Recognition of a basic surface on a ribonuclease P protein

A protein surface that sets lysines and arginines beside exposed hydrophobic side chains poses a double problem: a partner must cover the nonpolar groups while accommodating the charges around them. The target here, the ribonuclease P protein component of an unclassified Prevotella, presented such a site to a helical minibinder of 74 residues.

Target sequence: MDKPVLTFSKKEHIVSRKTIDKLFSGGNRSMVVFPIRMVYMQAEMDDVPVEVMVSVSKRHFKRAVKRNRVKRQIREAYRKNKALLISEVEKCENKKFALAFIYLADELMTSETIEESIRKLLARLSEKVANSLHNEENR

Starting binder sequence: NEEEEKDGLEEFGLSDEDAEFVYTVLDLKADAYKEDGDDTVEEYVKDMANIFANQGINFSLKFIKKQFEKFLAQ

The binder's first helix lay across the target's I20, F24, M53 and I102, amid the target's basic R17, K58, R59, R67 and K71. Each step applied one or more edits to the current lead, the best binder so far. All structures and effects described here came from computational prediction, and none was confirmed by experiment.

The first step combined T24S, A32T and Y44W and was predicted to be highly deleterious. In the starting binder, T24 had rested against the target's F24 and I102, A32 against its V15, and Y44 against its R17. The variant could not be placed with confidence, and no single edit could be blamed.

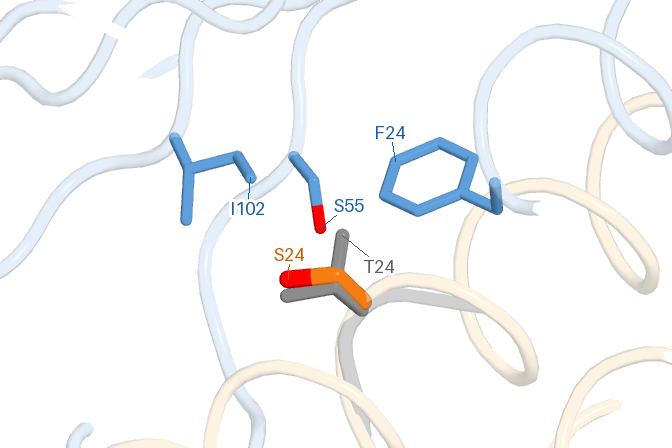
T24S near the target's F24, S55 and I102, with the old side chain gray, the new one orange and target residues blue. These views use one predicted model apiece and draw its polar contacts as dashes; the description keeps to bonds found in a majority of the models.

A19E, tried next, was far inferior by the score. The binder's A19, on the first helix, had lain against the target's R59. A glutamate might have paired with that arginine, but no reliable complex emerged, and the contacts did not explain why.

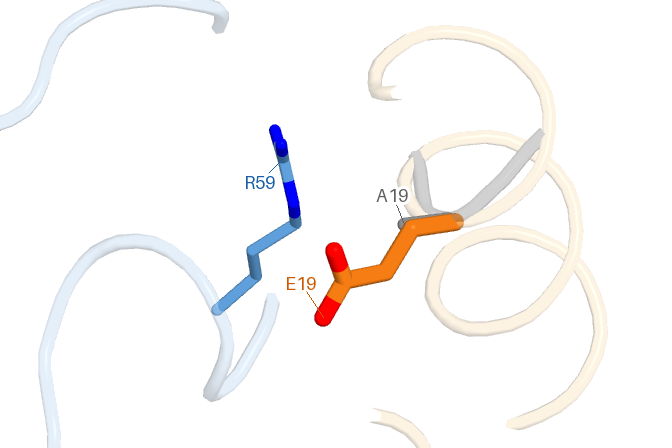
A19E beside the target's R59.

In the third step, K29E was predicted to improve binding. The lysine, also on the first helix, had formed a salt bridge with the target's D21 and a hydrogen bond to the backbone of its R17, but lay close to that arginine's positive charge. Glutamate gave up both bonds, kept contact with the target's I20, and sat near the like charge of D21. Relief of repulsion from R17 may have outweighed these costs. The variant became the current lead.

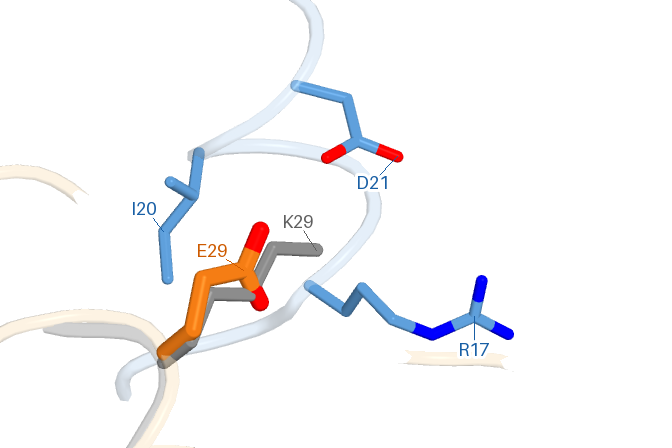
K29E among the target's R17, I20 and D21.

Together, L28N, D31L and K70L were predicted to be very damaging. The binder's L28 had nestled among the target's I20, F24, M53 and S55, its D31 had paired with the target's K71, and its K70 had only grazed the target's K58. With no trustworthy pose, lost hydrophobic packing and a lost ion pair were both plausible causes.

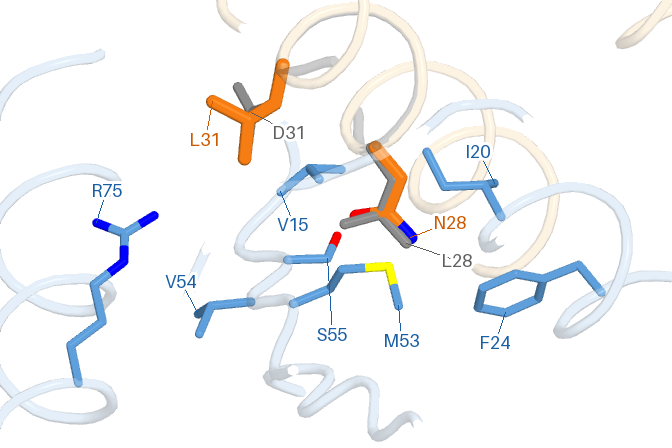
L28N and D31L, with target residues including I20, F24, M53 and S55.

The fifth step, E10D with D16T and D31N, was predicted to impair binding severely, and left the binder's position uncertain. The binder's E10 had been marginal to the interface, but its D16 and D31 had formed salt bridges with the target's R59 and K71, respectively. Neutralizing both may have been costly on so basic a surface.

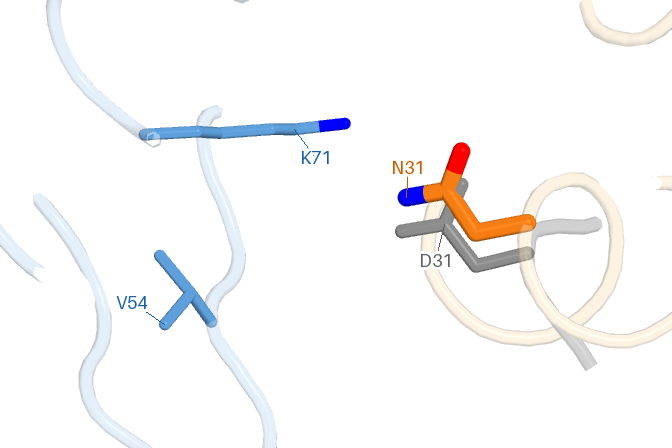
D31N near the target's V54 and K71.

Q74Y, at the binder's C-terminus, was predicted to be strongly harmful. The glutamine had touched the target's K58 and R67 and hydrogen-bonded to the latter. No dependable arrangement was found with tyrosine, whose rigid ring perhaps suited this charged spot poorly.

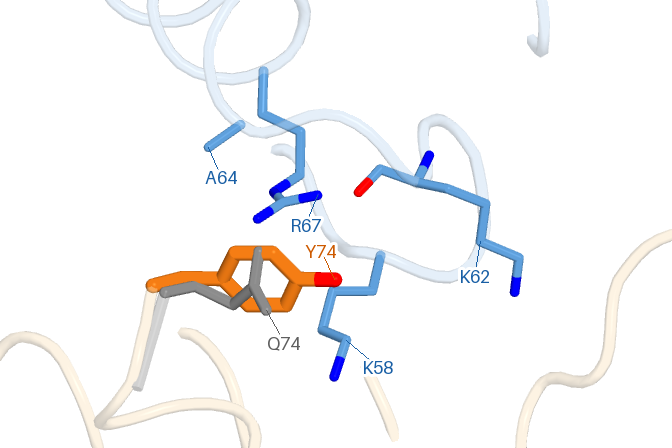
Q74Y with the target's K58, K62, A64 and R67.

The seventh step introduced V25Y, which was predicted to be neutral. Valine, on the first helix, had touched the target's F24. Tyrosine kept that contact, reached the target's I20 and D21, and hydrogen-bonded to D21, while the binder's A32 lost contact with the target's V15. Gains and loss may have cancelled, and the edit was not retained.

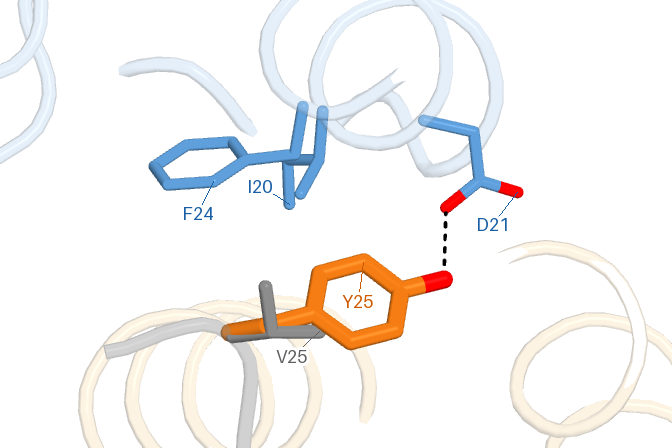
V25Y beside the target's I20, D21 and F24.

A variant carrying E20K, Y44V and Q74L was markedly inferior by the score and had no credible pose. The binder's E20 had made a salt bridge with the target's R59 and a hydrogen bond to its H60, so charge reversal was a natural suspect. However, the other edits also replaced side chains that had met the target's R17, K58 and R67.

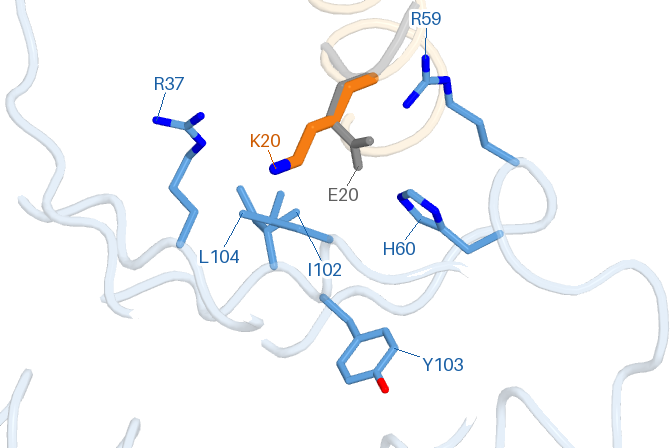
E20K near target residues including R59, H60 and L104.

The ninth step brought L28M, D39N and N54Q, a set predicted to be highly deleterious. Methionine replaced the branched leucine on the target's hydrophobic patch, and asparagine removed a loop charge that had paired with the target's R17. The binder's N54 had merely brushed the target's S25. The complex was too uncertain to separate these effects.

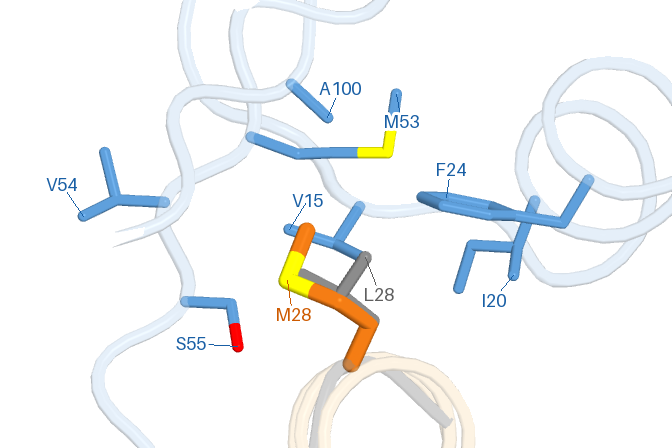
L28M with target residues including I20, F24, M53 and S55.

Q74D was then predicted to be beneficial. Aspartate stayed against the target's K58 and replaced glutamine's hydrogen bond to the target's R67 with a salt bridge. Elsewhere, the binder's E20 gained packing on the target's R59 and the backbone of its K70 bonded to the target's K58, although its D27 lost a hydrogen bond to the target's V56 backbone. A compact anion probably complemented this basic corner better than an amide or an aromatic ring. The edit joined K29E in the current lead.

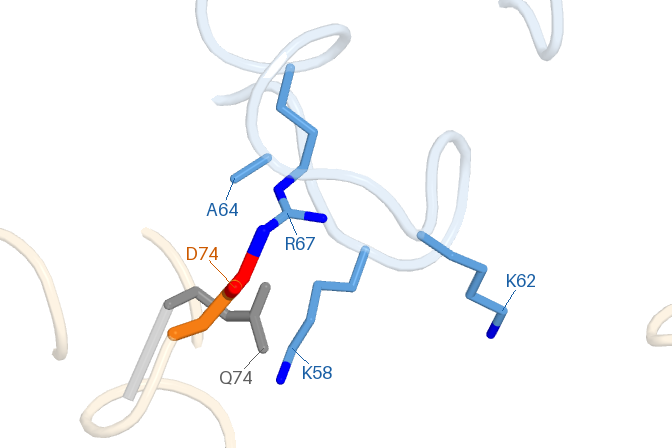
Q74D with the target's K58, K62, A64 and R67.

In the eleventh step, Y44N was predicted to impair binding greatly. Tyrosine, on the second helix, had lain against the target's R17, whereas asparagine scarcely reached it. Aromatic rings offer arginine a broad surface and can attract its charge, so this lone edit suggested that the ring mattered.

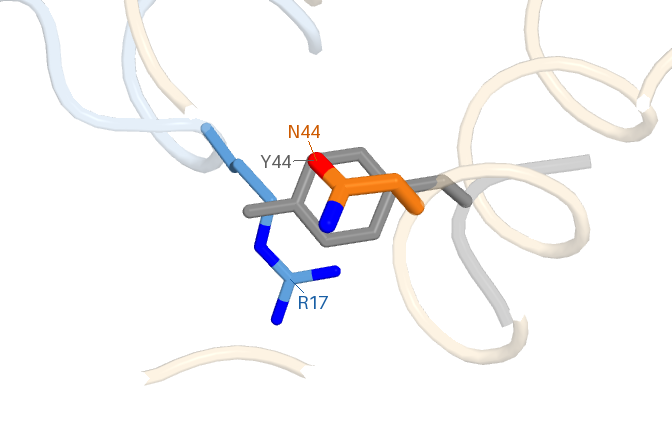
Y44N beside the target's R17.

A19E returned in the twelfth step and was predicted to be tolerated, with little net change. Glutamate kept alanine's contact with the target's R59 and added a salt bridge, while the binder's E29 and D47 no longer crowded the target's D21. The target's R59 already had acidic partners, perhaps leaving little to gain. The edit was not kept, but the contrast with the second step showed that its predicted effect varied with the background.

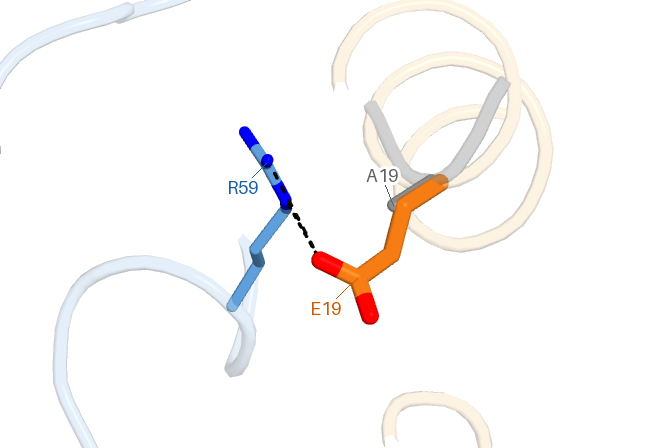
A19E next to the target's R59.

Next came Q55E, predicted to be very harmful. This glutamine on the binder's second helix had made no persistent target contact, so the contacts offered no explanation for the loss of a well-defined complex.

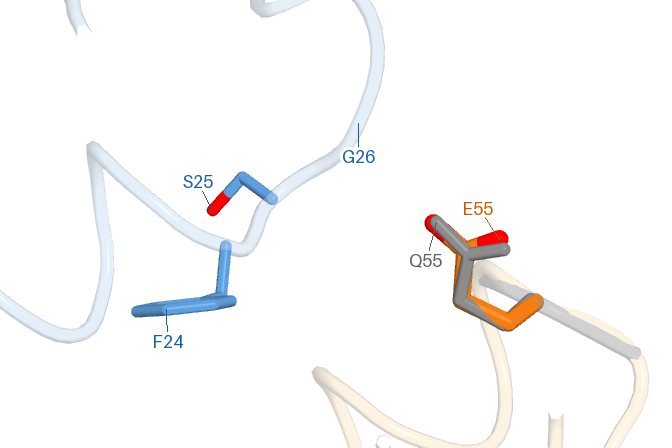
Q55E near the target's F24, S25 and G26.

The fourteenth step, D27W, was predicted to be severely damaging. The aspartate, midway along the first helix, had hydrogen-bonded to the target's S55 and rested against its S57. No convincing pose resulted with tryptophan, which was probably too bulky and too nonpolar for this niche.

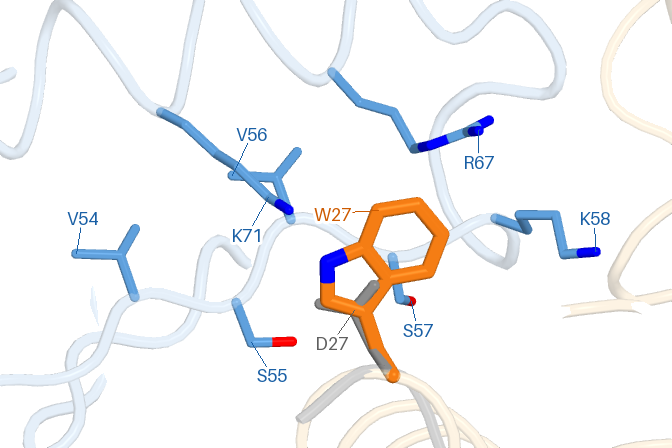
D27W with target residues including S55, V56, S57 and K71.

The combination of E29Y, D36L and K46Q was superior by the score. Tyrosine kept glutamate's contact with the target's I20, added packing on its R17, and made hydrogen bonds involving the R17 backbone and D21, without bringing a charge near either. Leucine, on the first helix, met the target's I14, which aspartate had not steadily touched, while position 46 remained out of contact. The binder's D27 regained its bond to the target's V56 backbone, and its A32 left the target's V15. Although the credit could not be divided, all three edits entered the current lead.

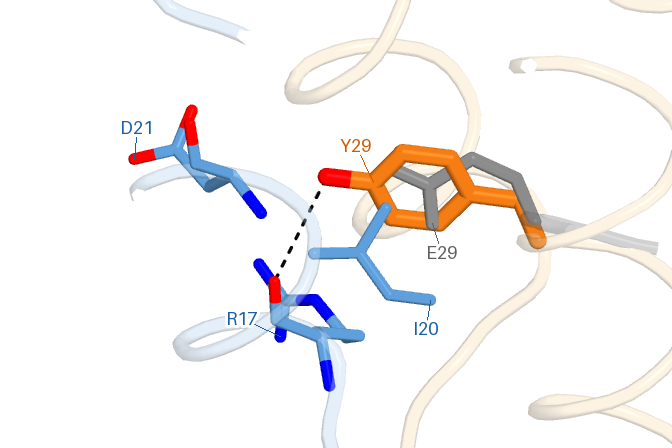
E29Y among the target's R17, I20 and D21.

In the sixteenth step, Y23E, Y29W and L36N were jointly predicted to be strongly deleterious. They removed a ring lying against the target's K58 and R59, the hydroxyl near its R17 and D21, and the leucine against its I14. Any of these might have explained why the binder could no longer be reliably positioned.

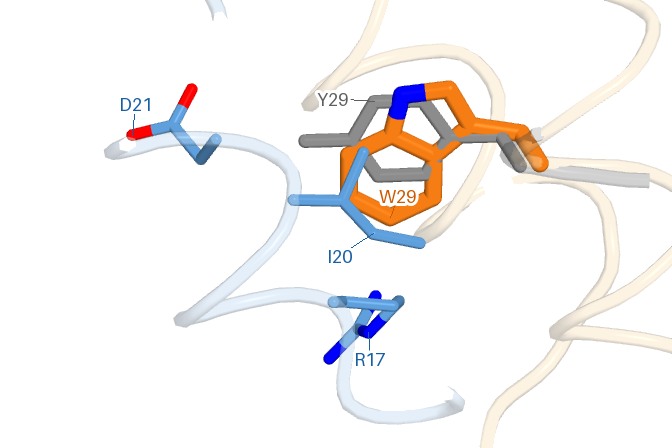
Y29W among the target's R17, I20 and D21.

V41I was predicted to be harmless but no improvement. Neither valine nor isoleucine at this second-helix position made steady contact with the target, and the current lead stood.

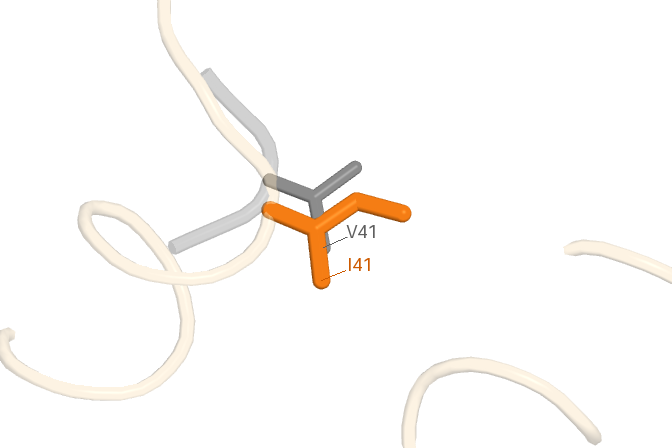
V41I, with no target residue close enough to be drawn.

The best design overall came from the fifteenth step and differed from the start by K29Y, D36L, K46Q and Q74D. It was far superior by the score, with a confidently predicted interface.

Final binder sequence: NEEEEKDGLEEFGLSDEDAEFVYTVLDLYADAYKELGDDTVEEYVQDMANIFANQGINFSLKFIKKQFEKFLAD

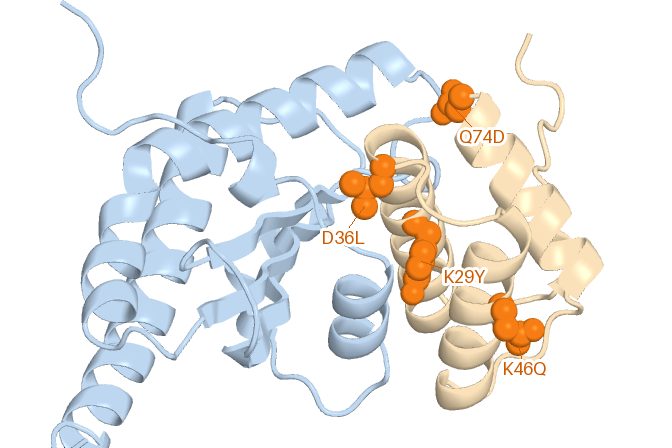
The final complex, with the target pale blue, the binder pale orange and the side chains that differ from the start as orange spheres.

The predictions favored a nonpolar center with an acidic and aromatic rim. The binder's F21, T24, V25, L28 and I51 covered the target's patch around F24, with L36 reaching the target's I14. Single edits supported a small polar acid at binder position 27 by the target's S55, an aspartate at 74 by its R67, and tyrosine at 44 against its R17. Position 29 fared best as tyrosine, within a combined change. The binder's Y23 and its acids at 16, 20, 31 and 39 met basic target residues and seemed worth preserving, though they were edited only in groups, as was L28. The predictions disfavored lysine at 29, large rings at 27 or 74, and a short amide at 44. Nor did they reward negative charge everywhere: glutamate was at best neutral at 19 and was predicted to be very harmful at 55.